Mutations in a nanobody against the DUF6898 domain-containing protein

The target is the DUF6898 domain-containing protein from Rhodospirillaceae bacterium, and the binder is a nanobody.

Target sequence: MAGDEVQLEEVLFEFIPNGRFVKVIAVDPISRVEIAMVGDRAASIDTLERLAIQKLKYVIAKKRDMRRAGTDNLF

Starting nanobody, numbered sequentially from its first residue: QVQLVESGGGLVQAEGSLRLSCLVSGDISGPYTLGWYRQAPGKQREFVARINSSDYTKYADSVRGRFTISKDNSKKTLYLQMGSLQPEDTAVYYCRLRTFGLYWGQGTQVTVSS

The predicted pose of the binder on its target:
């Protein structure tokens, strides 16, 4: 578990402004995992990307760990 | 299926300019990244510039300030405006699209003479 950092090559982004906020969609095209987060519209693009990548890595690792434990195999 | 067709290459003198185009055929939905790469004889293909679906751009250091990437969504066309060209910019230039798939054009030759 510890030390099994998810490696990402190229991440795809979409930024959707909504008032004072921005919805950030990040996709890993290899695993096809997609996440969304809400960020401050005043934040830099680099900051928003870094935070979205952090969440994307977490979700990918969580899905991998559930698969290794068999919790995703319901039928 | 997506196809990429580059055009606009040619022979140009040093300090000159060229504009490359890449026509994207097919449907693209969701987030994507379009980019330009180049390969000089005897060298590995290298990154030049990219633009994502939200118009965020990035450039290789060697071209920053001289090249401008842009796109026209209505024409489904990616552009590379190249200025202050030098002989070391001589290469085959490739258009690249990253979606869930990875697509390359066939390339267009740019030759900068001294």
């Amino acid at each position: 578990m510890a030390g099994d950092e998810v490696q990402l090559e190229e991440v795809l982004f979409e930024f959707i402004p909504n008032g004072r906020f921005v919805k950030v969609i990040a996709v890993d095209p290899i695993s096809r995992v997609e996440i969304a987060m809400v960020g401050d519209r005043a934040a830099s693009i680099d900051t928003l990307e870094r935070l979205a990548i952090q969440k994307l890595k977490y979700v990918i690792a969580k899905k991998r760990d559930m698969r290794r434990a068999g919790t995703d195999n319901l039928f | 299926q997506v196809q990429l067709v580059e055009s606009g290459g040619g022979l140009v003198q040093a300090e000159g300019s060229l504009r490359l185009s890449c026509l994207v055929s097919g449907d693209i939905s969701g987030p994507y990244t379009l980019g330009w790469y180049r390969q000089a004889p005897g060298k590995q293909r290298e990154f030049v510039a990219r633009i994502n679906s939200s118009d965020y751009t990035k450039y290789a250091d060697s071209v920053r300030g001289r090249f401008t990437i842009s796109k026209d969504n209505s024409k489904k066309t990616l552009y590379l405006q190249m200025g202050s060209l030098q002989p070391e910019d001589t290469a085959v230039y490739y258009c690249r699209l990253r979606t869930f798939g990875l697509y390359w054009g066939q390339g267009t030759q740019v030759t900068v003479s001294s």

Every structure and outcome described here was computed, not measured; the effects are likely, but they remain unverified predictions from a structural model.

The first mutant was built on the starting nanobody, which served as the current lead, and carried Gly30→Glu/Thr33→Phe/Tyr56→Met/Phe100→Tyr. In the lead, Gly30 and Thr33 lay in the first binding loop (CDR1) and made only light contact with the target, Gly30 with Glu14 and Thr33 with Glu10 and Leu12. Tyr56, in the second loop (CDR2), rested against the target's Ile45. Phe100, in the third loop (CDR3), lay against the target's Val27, Pro29 and Arg32. The mutant scored far below the current lead, which stayed in place. The model gave no trustworthy placement for it, so its new contacts cannot be described. One likely contributor is Glu30, which would bring a negative charge towards the target's own acidic Glu14, but with four mutations made together the blame cannot be assigned.

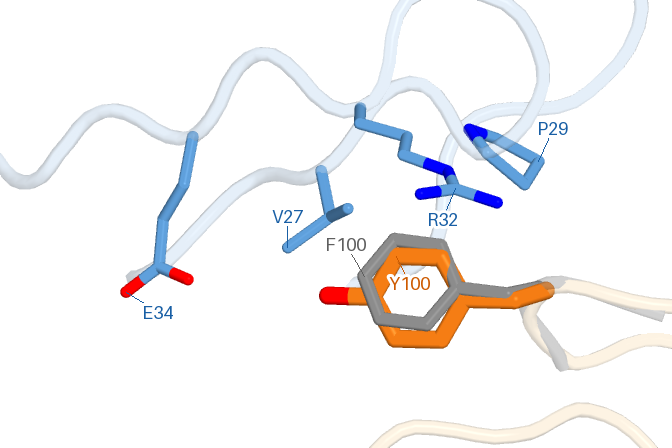
Close-up of Phe100→Tyr, with the old side chain in gray, the new one in orange and the target's Val27, Pro29, Arg32 and Glu34 in blue. Dashes in these pictures mark polar contacts in a single prediction; only those that persist from model to model count as bonds in the text.

The next mutant carried a single mutation, Arg98→Phe, in CDR3. Arg98 formed a salt bridge with the target's Glu10 and also lay along Leu12 and Pro29, so it combined a charged contact with a greasy one. The mutation was predicted to be severely damaging, and the current lead was kept. No dependable pose emerged for the mutant. Phenylalanine is large and could in principle still cover Leu12 and Pro29, but it has no charge to offer Glu10. Losing that charge is the probable reason for the drop, and because nothing else was changed, the effect belongs to position 98.

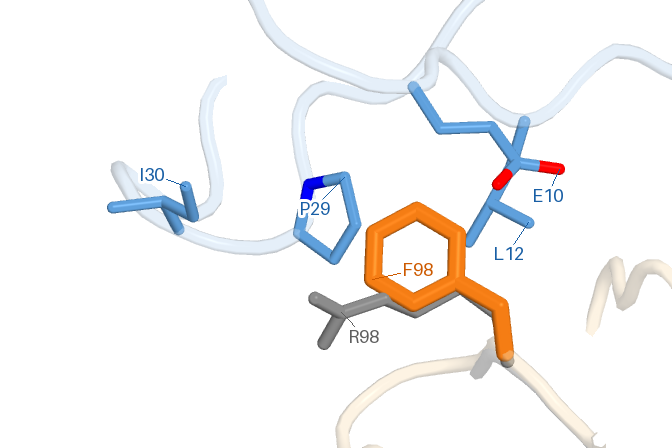
Close-up of Arg98→Phe, with the target's Glu10, Leu12, Pro29 and Ile30.

A further mutant combined Gly30→Tyr/Pro31→Thr/Arg98→His/Phe100→Tyr. Gly30 touched the target's Glu14 only lightly, while its neighbour Pro31 sat against Leu12, Phe13 and Glu14. Arg98 and Phe100 held the CDR3 contacts already described: the first with the target's Glu10, Leu12 and Pro29, the second with Val27, Pro29 and Arg32. In silico, this mutant underperformed the current lead by a wide margin and was not carried forward. Its placement on the target was again too uncertain to read contacts from. Histidine is shorter than arginine and less reliably charged, so a weakened hold on Glu10 may have contributed, though the other three mutations could also have done harm.

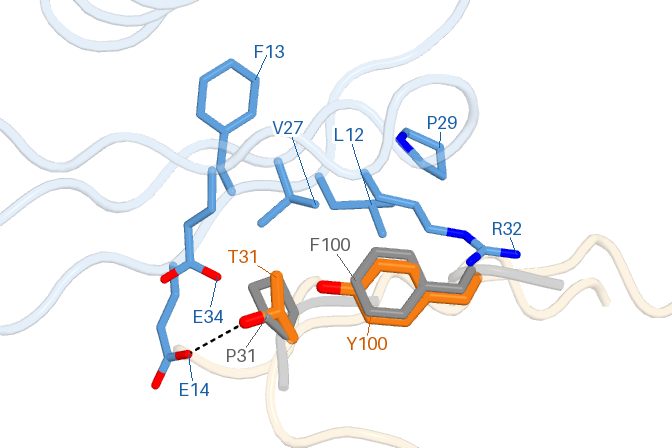
Close-up of Pro31→Thr and Phe100→Tyr, with the target's Leu12, Phe13, Glu14, Val27, Pro29, Arg32 and Glu34.

Another mutant carried Thr33→Ser/Ser54→Gly/Arg96→His/Arg98→Leu. Thr33 brushed the target's Glu10 and Leu12. Ser54, in CDR2, made a hydrogen bond to the backbone of the target's Phe15 and also rested against that residue. Arg96 formed a salt bridge with Glu10, as did Arg98, which covered Leu12 and Pro29 as well. The modelled interface deteriorated badly, and the current lead did not change. The model could not place this mutant with confidence. Two arginines facing the acidic Glu10 were replaced at once, one of them by an uncharged leucine, which probably weakened the attraction there; the share of each mutation is unknown.

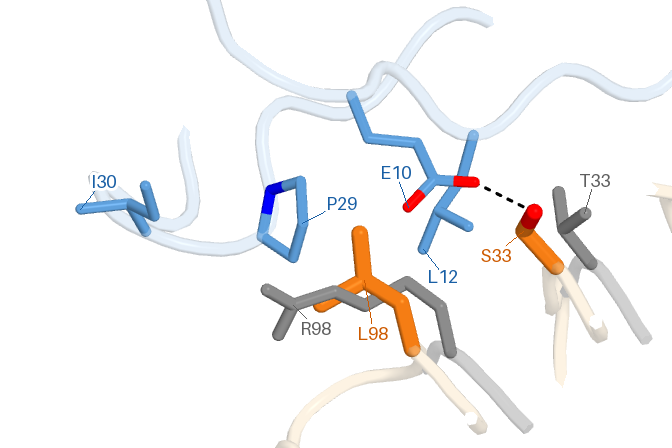
Close-up of Arg98→Leu and Thr33→Ser, with the target's Glu10, Leu12, Pro29 and Ile30.

The mutant that followed joined Pro31→Asn/Ser53→Arg/Arg96→Asp/Phe100→Ala. Pro31 covered the target's Leu12, Phe13 and Glu14. Ser53 made a hydrogen bond to the backbone of the target's Phe13. Arg96 paired with Glu10, and Phe100 lay on Val27, Pro29 and Arg32. This combination scored far below the current lead, which was retained. No reliable pose was obtained. Aspartate at position 96 would set a negative charge near the negative Glu10, where the lead had a positive one, and that reversal is a plausible cause. The loss of the large ring at position 100 is another, and the result does not separate them.

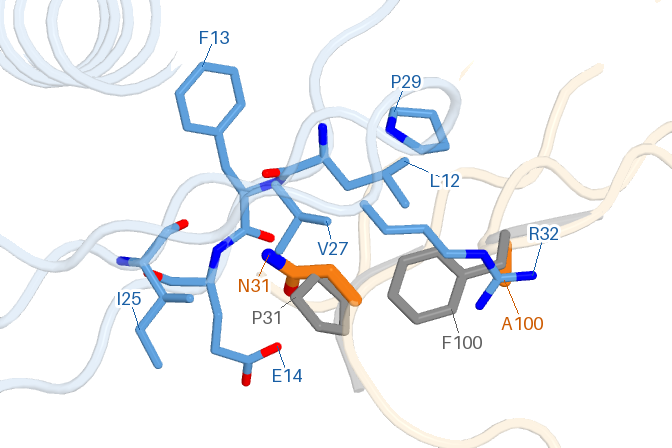
Close-up of Pro31→Asn and Phe100→Ala, with the mutant laid onto the earlier design's pose and the target's Leu12, Phe13, Glu14, Ile25, Val27, Pro29 and Arg32 drawn.

Next came a small single mutation, Ser54→Ala. Ser54 both hydrogen-bonded to the backbone of the target's Phe15 and leaned on that residue. The change removed little more than a hydroxyl group, yet it was predicted to be highly damaging, so the current lead stood. Ala54 still touched Phe15, but the hydrogen bond was gone, and the binder's Arg98 also lost its contact with the target's Leu12. Alanine's side chain cannot form a hydrogen bond, which probably explains much of the loss.

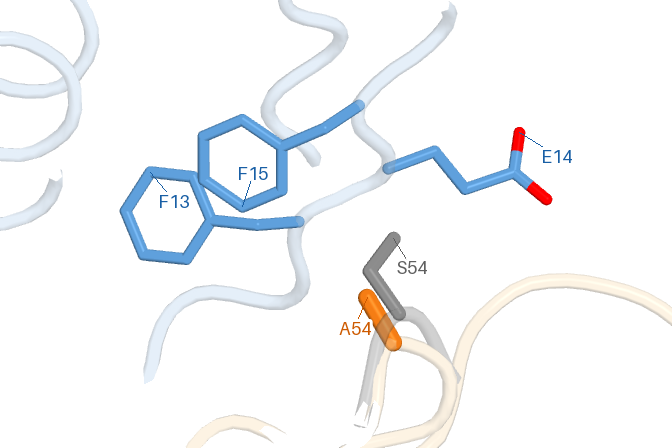
Close-up of Ser54→Ala, with the target's Phe13, Glu14 and Phe15.

Asn52→Ile was then tested alone. Asn52, also in CDR2, made slight contact with the target's Phe13 and Phe15. The mutant scored level with the current lead and was not adopted. Ile52 settled against Phe15, and the binder's unchanged Arg50 gained a salt bridge with the target's Glu49. These look like improvements on paper, but the overall prediction did not move, and the contacts do not explain why.

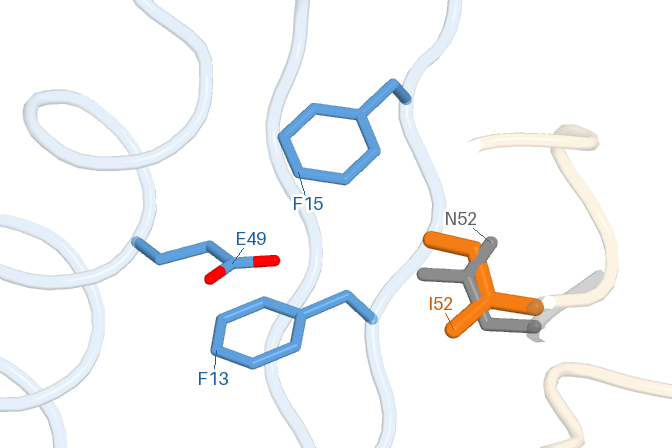
Close-up of Asn52→Ile, with the target's Phe13, Phe15 and Glu49.

The single mutation Phe100→Pro tested the CDR3 residue that lay on the target's Val27, Pro29 and Arg32. The modelled interaction became plainly weaker, though not as drastically as in several earlier mutants, and the current lead was kept. Pro100 still met Arg32 but no longer reached Val27 or Pro29. Proline is smaller than phenylalanine and has no aromatic ring, so it probably covered less of this patch.

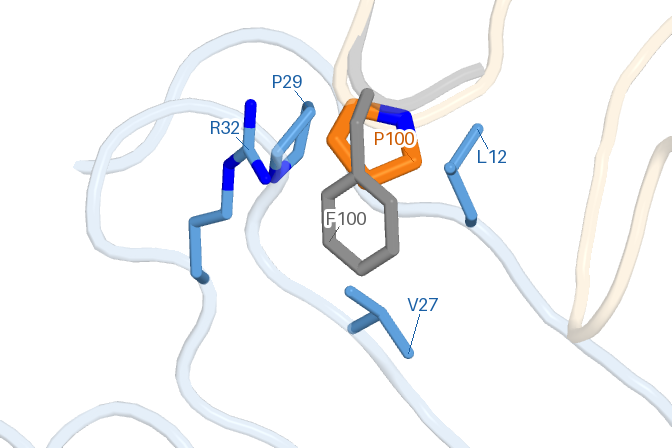
Close-up of Phe100→Pro, with the target's Leu12, Val27, Pro29 and Arg32.

Four mutations came together in the next mutant: Tyr32→Phe/Ser53→Lys/Tyr56→His/Thr99→Ile. Tyr32 grazed the target's Leu12, and Thr99 grazed Leu12 and Pro29. Ser53 hydrogen-bonded to the backbone of Phe13, and Tyr56 rested against Ile45. The combination was predicted to be advantageous by a clear margin, and it became the current lead with all four mutations carried forward. Lys53 now lay against the target's Glu14 and formed a salt bridge with it. His56 touched Phe15 as well as Ile45, and the unchanged Pro31 added a contact with Ile25. Phe32 and Ile99 still made only light contacts. The new pairing of opposite charges at Glu14 is a reasonable explanation, but this mutant alone cannot show which mutation mattered.

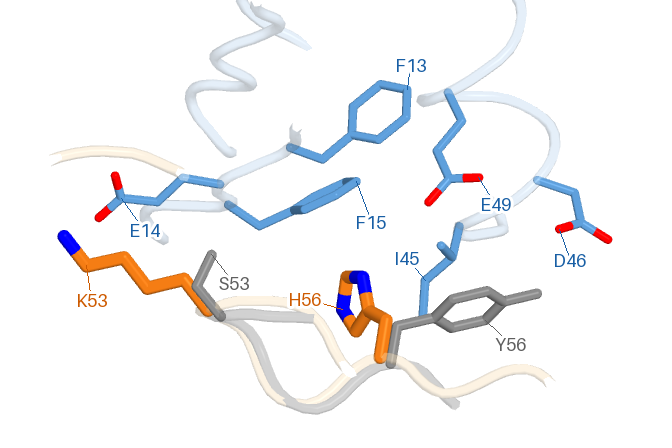
Close-up of Tyr56→His and Ser53→Lys, with the target's Phe13, Glu14, Phe15, Ile45, Asp46 and Glu49.

On this new background, Gly30→Tyr was tried alone. Gly30 still had only a faint contact with the target's Glu14. The mutation was predicted to be tolerated, with no real change in score, and the lead kept its glycine. Tyr30 rested against the target's Val27 and hydrogen-bonded to Glu34, but the neighbouring Pro31 lost its contacts with Phe13, Ile25 and Val27. The gains and losses probably offset each other.

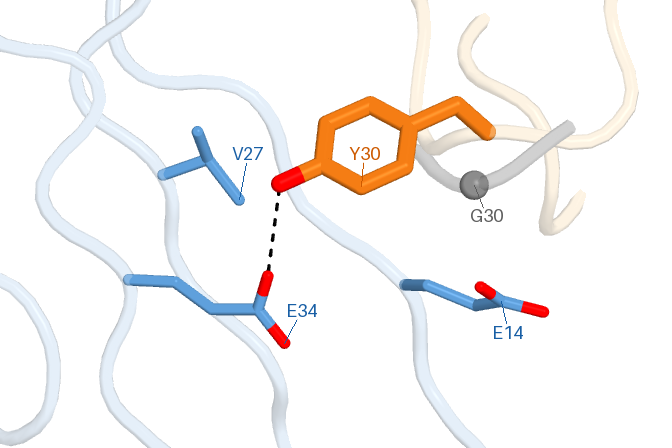
Close-up of Gly30→Tyr, with the target's Glu14, Val27 and Glu34.

Lys53→Tyr examined the CDR2 lysine that covered the target's Glu14 and formed a salt bridge with it. In silico the mutant fell far short of the current lead, which was left unchanged. The model no longer offered a dependable pose. Tyrosine is bulky but normally uncharged, so the likely problem is that nothing at this position balanced the charge of Glu14.

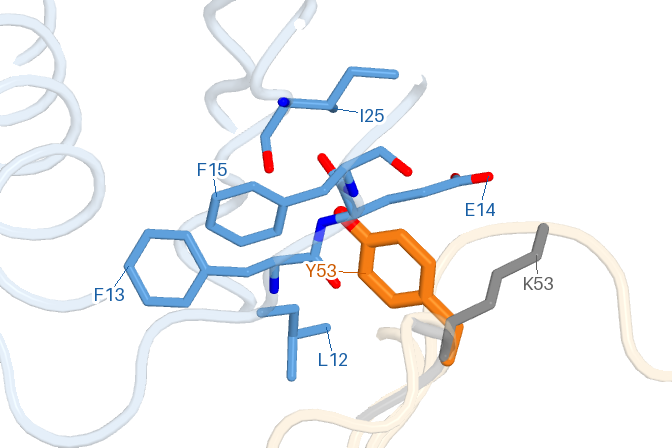
Close-up of Lys53→Tyr, with the mutant laid onto the earlier design's pose and the target's Leu12, Phe13, Glu14, Phe15 and Ile25 drawn.

Thr33→Asn changed a CDR1 residue that had only grazed the target's Glu10 and Leu12. The mutant scored clearly above the current lead and replaced it, so Asn33 was carried forward. Asn33 formed a hydrogen bond with Glu10 and made a fuller contact with Leu12. Asparagine has a longer polar side chain than threonine, which probably let it engage Glu10. Since this was the only change, the predicted gain can be credited to it.

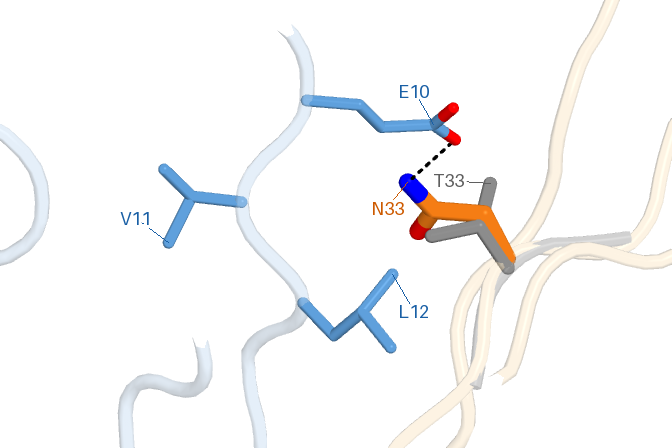
Close-up of Thr33→Asn, with the target's Glu10, Val11 and Leu12.

Phe32→Tyr restored the starting residue at a CDR1 position that made slight contact with the target's Leu12. The modelled interface neither improved nor deteriorated to any meaningful degree, and Phe32 stayed in the lead. Tyr32 made the same slight contact with Leu12. Both residues are aromatic and similar in size, which probably explains why they were interchangeable.

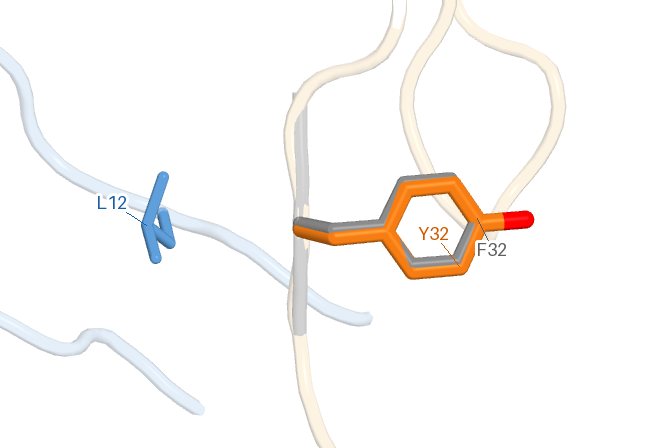
Close-up of Phe32→Tyr, with the target's Leu12.

In the Lys53→Arg mutant, one positively charged residue took the place of another beside the target's Glu14, which Lys53 had both covered and paired with in a salt bridge. The mutant performed on a par with the current lead, which was not replaced. Arg53 still lay against Glu14, although the model no longer showed a salt bridge. Keeping a positive charge near this acidic residue was apparently enough to hold the score.

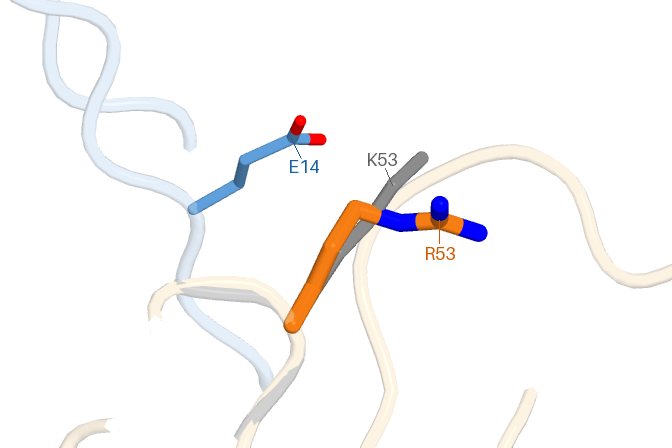
Close-up of Lys53→Arg, with the target's Glu14.

Phe32→Ser placed a small polar residue where the aromatic ring had made its light contact with the target's Leu12. The mutation was predicted to be strongly damaging, and the lead retained Phe32. Ser32 itself still grazed Leu12, and Phe13 too, but the changes spread further. Lys53 lost its contact with Glu14, and Arg98 lost its salt bridge with Glu10, while Arg50 gained a contact with Glu10. The ring at position 32 may therefore help to support the surrounding loops, a role that its own few contacts would not reveal.

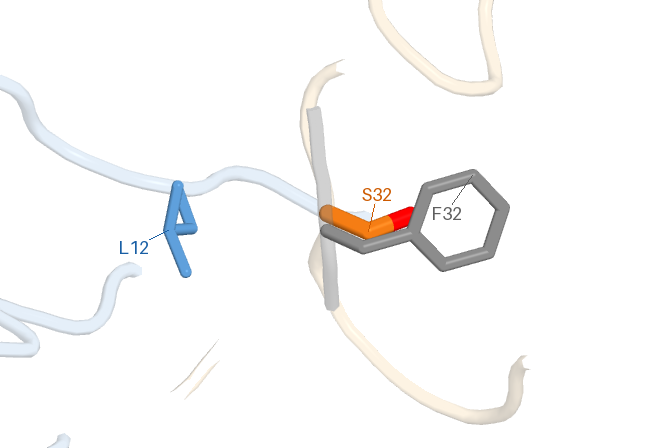
Close-up of Phe32→Ser, with the target's Leu12.

Ile99→Thr returned a CDR3 position to its starting residue. Ile99 only skimmed the target's Leu12 and Pro29. The predicted outcome was essentially unchanged, and the lead kept Ile99. Thr99 made the same light contacts, which suggests that this position had little influence on the interface.

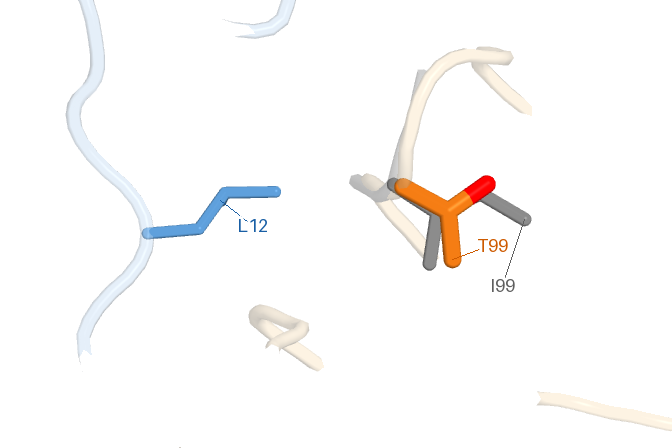
Close-up of Ile99→Thr, with the target's Leu12.

The overall best design was therefore the starting nanobody with Tyr32→Phe/Thr33→Asn/Ser53→Lys/Tyr56→His/Thr99→Ile, and it was predicted to be far better than the start.

Final nanobody: QVQLVESGGGLVQAEGSLRLSCLVSGDISGPFNLGWYRQAPGKQREFVARINKSDHTKYADSVRGRFTISKDNSKKTLYLQMGSLQPEDTAVYYCRLRIFGLYWGQGTQVTVSS

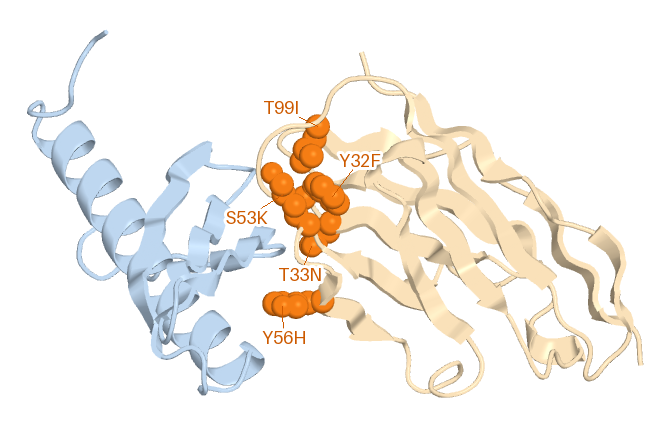
The whole final complex, with the target in pale blue, the binder in pale orange and the side chains that differ from the start as orange spheres.

Taken together, the predictions favor a binder that answers two acidic target residues, Glu10 and Glu14, with positive or polar side chains while covering the greasy surface around them. For Glu10, arginine at binder position 98 looks hard to replace: phenylalanine failed there on its own, and histidine and leucine appeared only in failed combinations. Arg96 pairs with the same glutamate, but it was changed only alongside other residues, so its importance is likely rather than shown. Asparagine at 33 adds a favorable polar contact. For Glu14, position 53 favors a positive charge, either lysine or arginine, over tyrosine.

At position 54 the predictions favor serine, which can hydrogen-bond to the backbone of the target's Phe15. At position 100 they favor phenylalanine over proline against Val27, Pro29 and Arg32; tyrosine and alanine were never tested there alone. Position 32 favors an aromatic ring, with phenylalanine and tyrosine about equal. Pro31 covers several target residues, and His56 touches Phe15 and Ile45, but neither was isolated, so their value remains uncertain. Positions 52 and 99 tolerated the single changes tried, as did position 30 when glycine became tyrosine.

The changes to avoid are those that remove the positive charge at 98 or 53, the hydroxyl at 54, or the rings at 32 and 100. Placing a negative charge near Glu10 or Glu14 also looks unwise, though that advice rests on general chemistry and on mutants in which several residues changed at once.